# Shaping a nanobody against a GntR family transcriptional regulator

The target is a GntR family transcriptional regulator from Actinomycetes.

Target sequence: MTLVGLTPASRNRTAHQYAKQAIRDAILDGTLAAGAHLVQSELATQLGVSTTPVREALRDLATEGLVHFDAHRGALVRELDIREVEEIYELRILLEPVMIRRMNGHITPAALAEAERLHHIMTAERSIPAWVELNRQFHAALSGPADESRLSSVLTGLRDGAAPWVRLSLGTGEGRIEQSLVEHAELLRLYKSADVDAIVDATVGHLRETLRLTQEAHAAEQSAHATQGPT

Starting nanobody, numbered sequentially along its chain: QVQLQESGGGLVQPGGSLRLSCAASGRLFNVYNSSWFRQAPGKEREFVAVAFRRSGLTFYADSVQGRFTVSRDDAKNTVYLQMNSLKPEDTAVYYCAINLGLGGNILKLYWGQGTQVTVSS

The predicted pose of the binder on its target:
């Protein structure tokens, strides 16, 4: 009997996983806008792969709910559901304070230094997809180390689910990035003092303002799509 | 504007190693995936390796799995490809590519100029 040692081998096709991850990341950071066409041959050319792994990636992303196949328009990035983002922010507004109070306003010096580094980078960043990802990392750093609690896991998922909507909130005007940066700077200042009540208030205020601007931008998009109204 | 500069290519014997570097100008490196492709004479450009920023995952073409390692140094805006146990079929021009998502096409790669890797006796 010949001994067969286990050899490390990819059980997944690497071109498929590459295409899937590239397209997913572009959807989640807003590079590929909601409703955008996902043309397989163009994606294959841009990604440097054949169309087969792209088609497989799009099918997987449709199963994940990020892609939608339309009988007339082909594969599309799923449209954003405003009700979903409203629920996400409602839950975050309820749960983020619980986490902040559990930590008694504490984050490690390393986490604070990382948040400060990210904030500095964000002040000069002009790419919306880059800014959205940096924003996610900034808030993740402020959440402190992963403590592997159920609450931490739930909040991570809610923050990730909100990321595509952050892009929408930024598209209402140039001042939105500046306002968010001011709010982030205030959060950093408050975490340095560990003033729990002030951190909670600033966090909730930041979330409410982001949601308000997202709702505003969504409403503007709905008006642009509608036929001319009576006003 | 993003500019990519590869280095580290050259002639190496079978079984040898090389480390390719790709330095990116600007600050886009921290957000976007970074990948390596190669093009052998008479063949189409093919995927080699990628490091994804958001997920932290790395993926490798089957032909290089276990022999090549992609890594990145965010402080230097540099991506590396460590190539071990090189074979003659690894002979190609190697290209660094960064996905930026800028204008025109929905998903656009910015490409370096390429660096030649030749594996022969």
């Amino acid at each position: 009997m010949t001994l067969v040692g286990l050899t490390p081998a990819s059980r997944n096709r690497t071109a498929h996983q590459y295409a899937k991850q590239a397209i997913r990341d572009a959807i989640l950071d807003g590079t590929l806008a909601a409703g955008a066409h996902l043309v397989q041959s163009e994606l294959a050319t841009q990604l440097g792969v054949s169309t087969t792994p792209v088609r497989e990636a799009l099918r997987d992303l449709a199963t994940e709910g990020l892609v939608h196949f339309d009988a007339h328009r082909g594969a599309l990035v799923r449209e954003l559901d405003i009700r979903e983002v409203e629920e996400i922010y409602e839950l975050r507004i309820l749960l983020e304070p619980v986490m902040i109070r559990r930590m008694n306003g504490h984050i490690t010096p390393a986490a604070l230094a990382e948040a400060e580094r990210l904030h500095h980078i964000m002040t000069a960043e002009r790419s919306i997809p880059a800014w959205v990802e940096l924003n996610r990392q900034f808030h993740a750093a402020l959440s402190g180390p992963a403590d592997e609690s159920r609450l931490s896991s739930v909040l991570t998922g809610l923050r990730d689910g909100a990321a595509p909507w952050v892009r929408l909130s930024l598209g209402t005007g140039e001042g939105r990035i500046e306002q968010s940066l001011v709010e982030h700077a205030e959060l950093l200042r408050l975490y340095k003092s560990a003033d729990v009540d002030a951190i909670v208030d600033a966090t909730v205020g930041h979330l409410r303002e982001t949601l308000r601007l997202t709702q505003e931008a969504h409403a503007a998009e709905q008006s642009a799509h509608a036929t001319q109204g009576p006003t | 504007q993003v500019q990519l500069q590869e280095s580290g290519g050259g002639l190496v014997q079978p079984g040898g190693s090389l480390r390719l570097s790709c330095a990116a100008s600007g600050r886009l490196f921290n957000v976007y995936n970074s990948s390596w492709f190669r093009q052998a004479p008479g063949k189409e450009r093919e995927f080699v390796a990628v490091a994804f920023r958001r997920s932290g995952l790395t993926f490798y073409a089957d032909s290089v799995q276990g022999r090549f390692t992609v890594s990145r140094d965010d402080a230097k805006n540099t991506v590396y490809l460590q190539m071990n146990s090189l074979k003659p079929e690894d002979t190609a021009v190697y290209y660094c590519a960064i996905n930026l998502g800028l204008g025109g096409n929905i998903l656009k790669l910015y490409w370096g100029q390429g660096t030649q890797v030749t594996v022969s006796s």

Every structure and outcome here is computed rather than measured.

## 1. L107M+L109V

In the binder's CDR3 loop, L107 rests against target L47, and L109 against target Q46 and L47. How do methionine and valine fare in their places?

Result: Predicted binding is weaker, and the starting design remains the incumbent. The variant cannot be placed reliably on the target. Leucine's shape may matter at one or both positions.

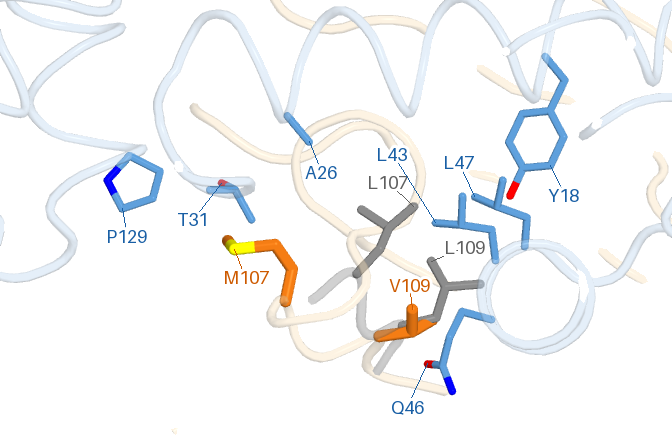
L107M+L109V near target Q46 and L47, with old side chains gray, new ones orange and target residues blue. Each close-up shows one of several predicted models, with close polar atoms joined by dashes; the text counts only contacts that most of the models share.

## 2. S55I+F59M+L109Y

In CDR2, binder S55 grazes target Q21, while F59 lies against target Q17 and Q21. Binder L109 meets target Q46 and L47. What happens when all three change?

Result: Predicted affinity falls sharply, and the incumbent stays. No dependable pose emerges. Losing the flat ring at 59 or crowding position 109 could be responsible.

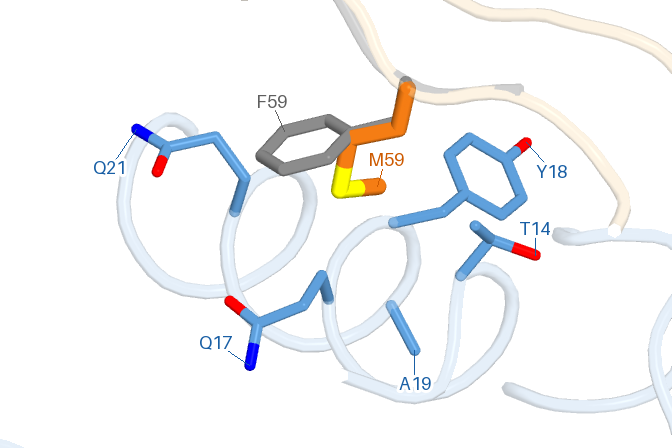
F59M beside target Q17, Y18 and Q21.

## 3. Y32W+F52S+N105Y

Binder Y32 in CDR1 has no steady contact, F52 in CDR2 sits against target Y18, Q21 and A22, and binder N105 in CDR3 brushes target Q46. What does redistributing the aromatic rings do?

Result: Predicted binding is much weaker, with no reliable pose, so the changes are dropped. Serine probably cannot cover the helix surface that F52 does, though either added ring could also interfere.

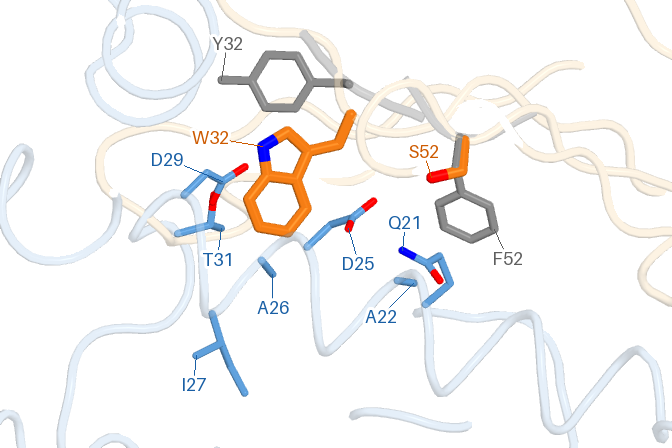
F52S+Y32W with target Q21, A22, D25 and D29.

## 4. F29D+L57E+N105G

Binder F29 in CDR1 makes no lasting contact, L57 in CDR2 skims target Q21, and binder N105 skims target Q46. How do two acids and a glycine compare?

Result: Predicted affinity rises, and this design becomes the incumbent. The pose shifts, and G105 forms a backbone-to-backbone hydrogen bond with target T31. Binder Y32 now lies against target D25 and A26 and hydrogen-bonds to target D29. Binder V31 leaves target E133 and L134, and binder R54 leaves target D25. Neither new acid gains a contact. Glycine's flexibility may permit the new seating, but its effect is not isolated.

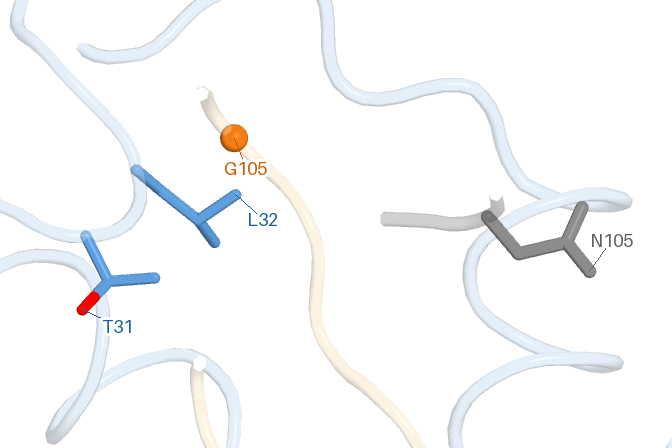
N105G beside target T31 and L32.

## 5. Y32P+N33M+F59W

Binder Y32 covers target D25, A26 and D29 and hydrogen-bonds to target D29 and T31. Its neighbor N33 grazes target Y18 and A22, and binder F59 meets target Q17. What follows from replacing all three?

Result: Predicted affinity falls steeply, and the incumbent stands. The pose is uncertain. Proline lacks tyrosine's aromatic ring and hydroxyl and constrains the backbone, a plausible cost alongside the extra bulk at 33 and 59.

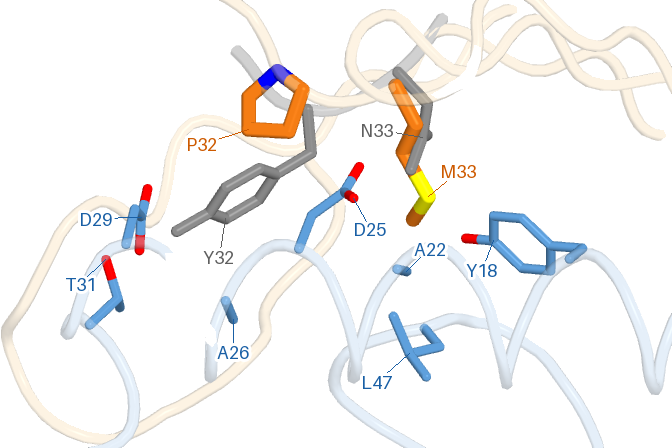
Y32P+N33M among target Y18, A22, D25, D29 and T31.

## 6. N33A+T58L

Binder N33 lightly touches target Y18 and A22, while binder T58 in CDR2 has no steady partner. What if both become nonpolar?

Result: Predicted binding is far weaker, and neither change is kept. No trustworthy pose is found, and the sparse original contacts do not explain so large a loss.

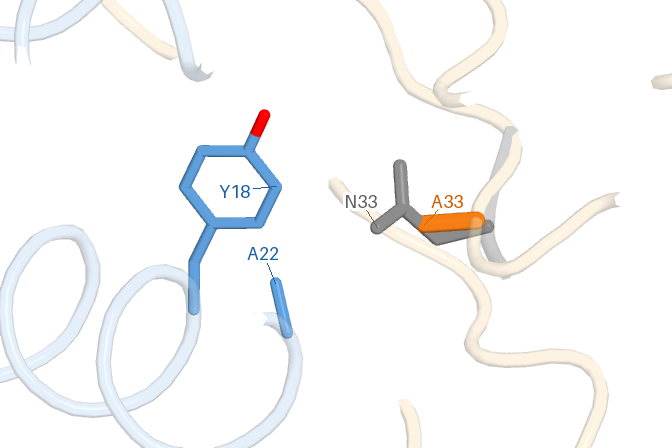
N33A near target Y18 and A22.

## 7. Y32H+R53S+E57G

Binder Y32 lies over target D25, A26 and D29, hydrogen-bonding to the last and to target T31. In CDR2, R53 has no regular contact and E57 skims target Q21. How do smaller side chains fare?

Result: Predicted affinity is about the same, so the incumbent stays. H32 keeps both hydrogen bonds and the packing against target A26, while binder S55 gains hydrogen bonds to target Q21 and D25. Histidine's polar ring appears to do much of tyrosine's job.

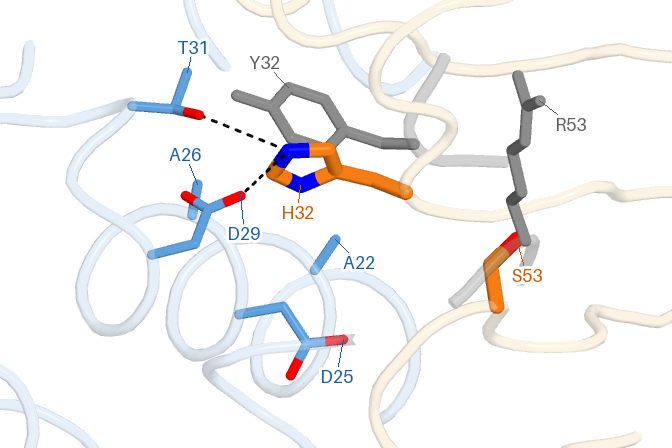
Y32H+R53S with target D25, A26, D29 and T31.

## 8. F52Y+S55K+I106L

Binder F52 presses against target Y18, Q21 and A22. Binder S55 has no steady contact, and I106 in CDR3 just reaches target T31. What do an added hydroxyl, a positive charge and a relocated branch bring?

Result: Predicted binding is much weaker, and the design is set aside without a reliable pose. The space around F52 may not accommodate a hydroxyl, although the other changes could contribute.

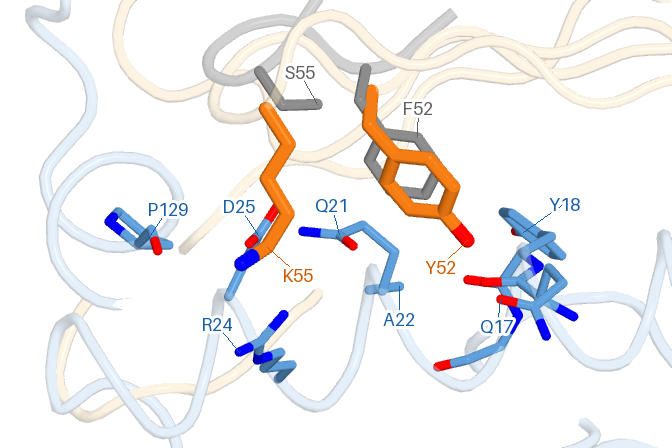
F52Y+S55K near target Y18, Q21, A22 and D25.

## 9. N99L+I106R

In CDR3, N99 hydrogen-bonds to the backbone of target Q46, and binder I106 brushes target T31. What happens when the first turns hydrophobic and the second charged?

Result: Predicted binding is stronger, making this the incumbent. In a shifted pose, L99 settles against target L47, binder R106 only brushes target T31, and binder G105 loses its bond to that residue. Leucine against leucine plausibly repays the lost hydrogen bonds, though the two changes are not tested separately.

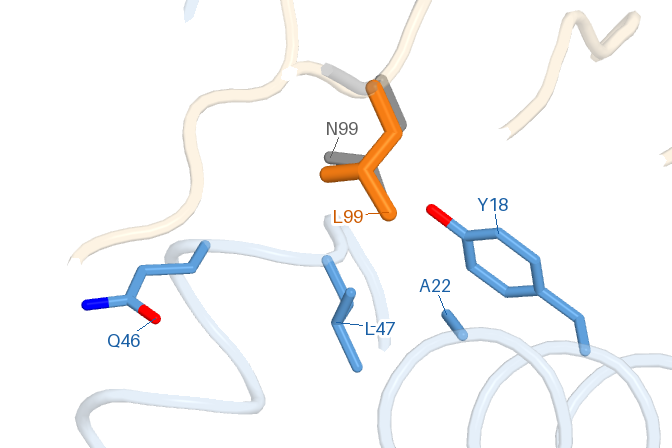
N99L beside target Q46 and L47.

## 10. F52K+L107F

Binder F52 contacts target Y18, Q21 and A22, while binder L107 lies against target A26 and Q46. How does the interface respond to lysine and phenylalanine here?

Result: Predicted affinity falls a long way, leaving the incumbent in place. The pose is unresolved. Burying a charge at 52 is likely costly, and a rigid ring may fit poorly at 107.

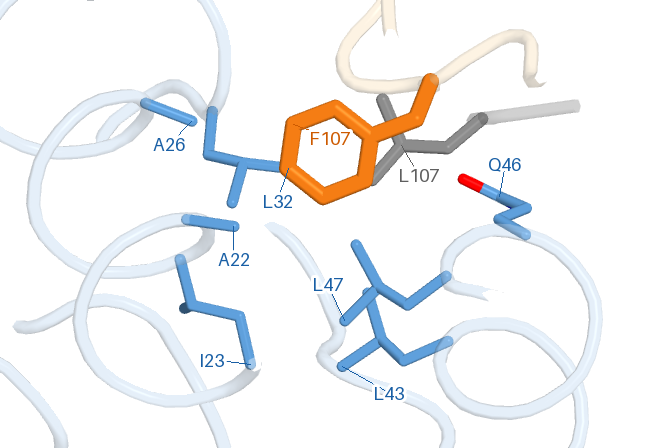
L107F among target A26, L32, Q46 and L47.

## 11. L102F+L109I

In CDR3, L102 grazes target T31, and binder L109 rests on target L47. What comes of swapping these leucines for other hydrophobic residues?

Result: Predicted binding is essentially unchanged, and the incumbent is retained. The pose shifts, with I109 against target Q46 and G48 and bonded backbone to backbone with that glutamine. Binder F102 still only grazes target T31. Binder N30 gains a hydrogen bond to target D29, and binder R54 meets target D25. Extra contacts need not raise predicted affinity.

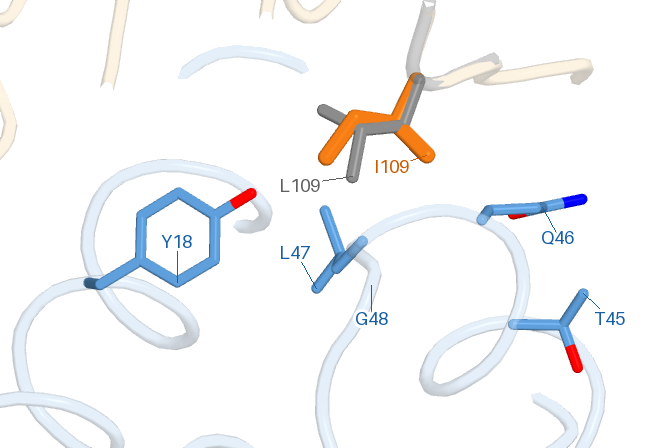
L109I alongside target Q46, L47 and G48.

## 12. N33S+R54S

Binder N33 skims target Y18 and A22, and binder R54 in CDR2 skims target E125, S127 and A130. What do two serines do?

Result: Predicted affinity holds roughly level, so neither is kept. The pose moves, and S54 hydrogen-bonds to target Q21 and D25 and nestles against target P129 and A130. Binder S33 grazes target Y18. Binder N30 and L107 gain hydrogen bonds to target D29 and Q46 respectively, but binder L109 leaves target L47. The gains and losses may cancel.

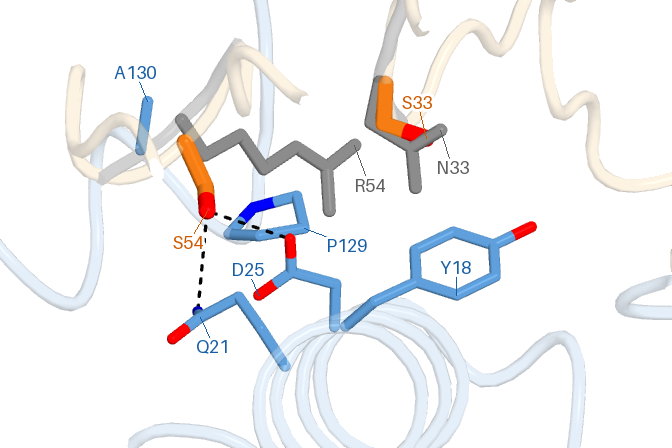
R54S+N33S with target Y18, Q21, D25, P129 and A130.

## 13. R53K+L102V+G103S

Binder R53 in CDR2 and G103 in CDR3 have no steady contacts, and L102 only brushes target T31. How do changes at these peripheral sites play out?

Result: Predicted affinity rises, and all three pass into the new incumbent. The new residues touch no more than the old ones, but binder L107 gains a backbone hydrogen bond to target Q46. Valine and serine might restrict CDR3 to a favorable shape, an indirect effect that cannot be assigned to one change.

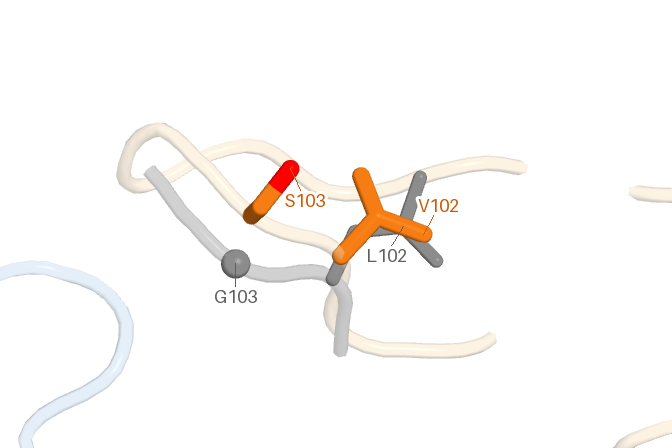
L102V+G103S, with no target residue close enough to be drawn.

## 14. Y32V+N33F+K108S

Binder Y32 spans target D25, A26 and D29, with hydrogen bonds to target D29 and T31. Binder N33 lightly touches target Y18 and A22, and binder K108 in CDR3 grazes target Q46. What if the ring moves along one position and the lysine becomes serine?

Result: Predicted binding is far weaker, with no dependable pose, and the incumbent stays. Valine cannot supply tyrosine's side-chain hydrogen bonds, which is probably part of the loss.

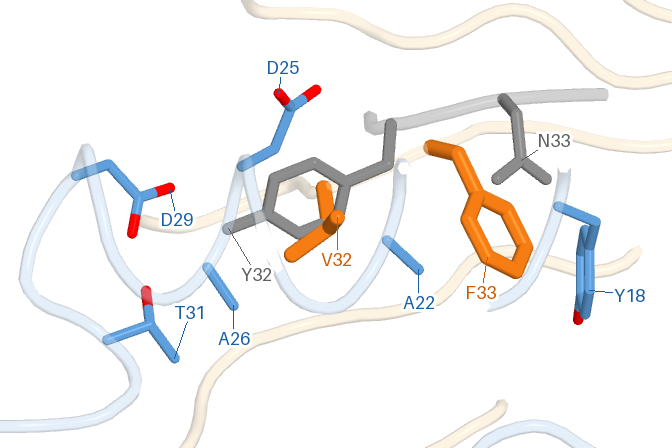
Y32V+N33F near target Y18, A22, D29 and T31.

## 15. Y32I+N33Y+R106H

Binder Y32 again starts against target D25, A26, D29 and T31, with binder N33 just reaching target Y18 and A22. Binder R106 skims target T31 and Q46. How does this combination compare?

Result: Predicted affinity falls, and the changes are dropped. I32 keeps only the contact with target A26. Binder Y33 lies against target Y18 and A22, hydrogen-bonding to the former. Binder R54 gains packing with target L28 and R136 and a salt bridge to target E133. These gains apparently fail to offset the hydrogen bonds lost at 32 and between binder L107 and target Q46.

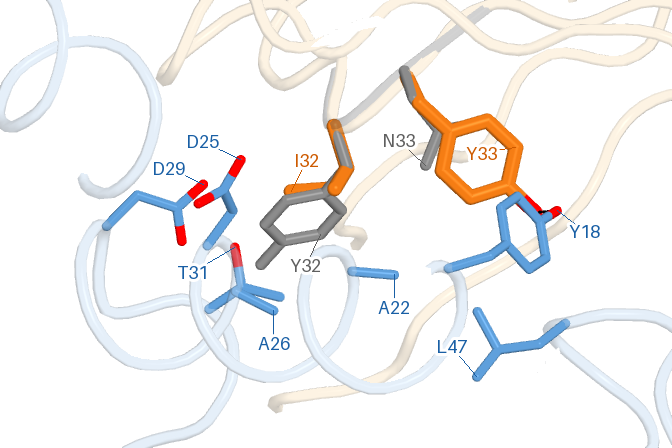
Y32I+N33Y among target Y18, A22, A26, D29 and T31.

## 16. T58L+L100M

Neither T58 in CDR2 nor L100 in CDR3 touches the target consistently. What is the effect of leucine and methionine there?

Result: Predicted binding is about the same, and the incumbent remains. Neither new residue finds a steady partner. Tolerance of T58L here casts suspicion on N33A in design 6, although the surrounding sequence differs.

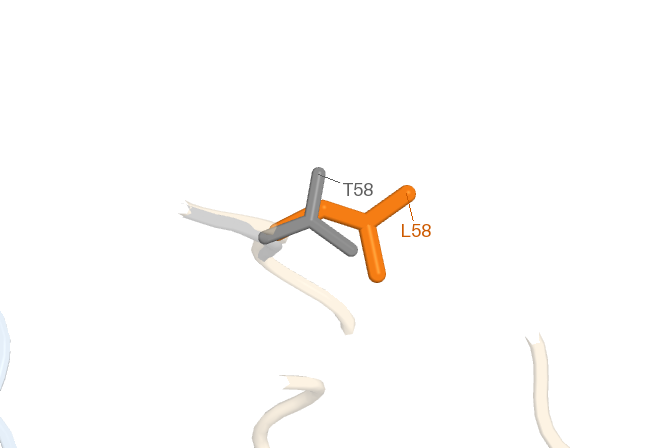
T58L, with no target residue near enough to be shown.

## 17. R54K+F59Y+K108R

Binder R54 grazes target D29, binder F59 lies against target Q17 and Q21, and binder K108 brushes target Q46. Where do three conservative changes lead?

Result: Predicted affinity hardly moves, so the incumbent stays. K54 has no steady contact, R108 still brushes target Q46, and binder Y59 keeps its packing against target Q17 alone. Retaining a six-membered ring at 59 may be enough.

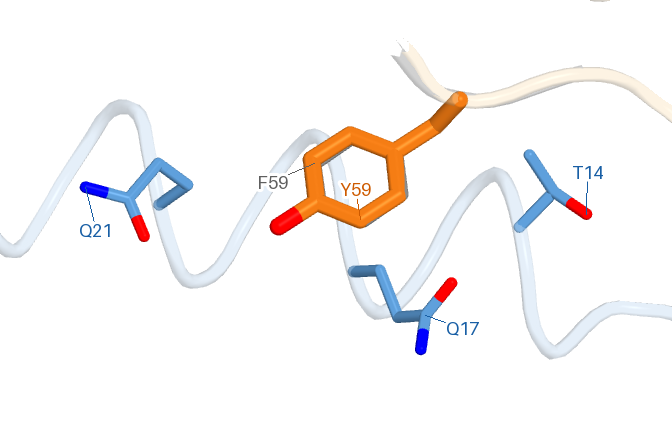
F59Y beside target T14, Q17 and Q21.

## What this target wants from a binder

The best overall is design 13, which carries F29D+R53K+L57E+N99L+L102V+G103S+N105G+I106R. Its predicted binding is much stronger than the starting design's, and its interface is modelled with moderate confidence.

Final sequence: QVQLQESGGGLVQPGGSLRLSCAASGRLDNVYNSSWFRQAPGKEREFVAVAFKRSGETFYADSVQGRFTVSRDDAKNTVYLQMNSLKPEDTAVYYCAILLGVSGGRLKLYWGQGTQVTVSS

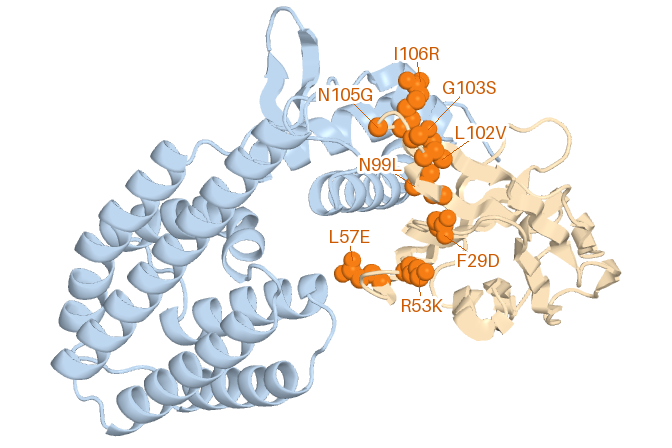
The whole final complex, with the target pale blue, the binder pale orange and side chains that differ from the start as orange spheres.

The predictions favor a largely aromatic surface around target Y18, supplied by binder F37, F47, V50 and F52, with binder F59 against target Q17 and Q21. Phenylalanine looks preferable at 52, and phenylalanine or tyrosine at 59. In the binder's framework, Y60 and D62 add hydrogen bonds to target T14 and S10 respectively.

In CDR1, they favor a hydrogen-bonding ring at 32, tyrosine or histidine, that reaches target D29 and T31. Binder N30 also bonds to that threonine. In CDR3, they favor leucines at 99 and 109 against target L47, with isoleucine tolerated at 109, and leucine at 107 against target A26 and Q46.

The predictions disfavor designs with proline, valine, isoleucine or tryptophan at 32, with replacements for F52 or L107, or with anything tried at 33 besides asparagine and serine. Because these changes all come in combinations, each warning is an inference. The gains in predicted affinity come from keeping the aromatic core intact while adjusting the loop residues around it.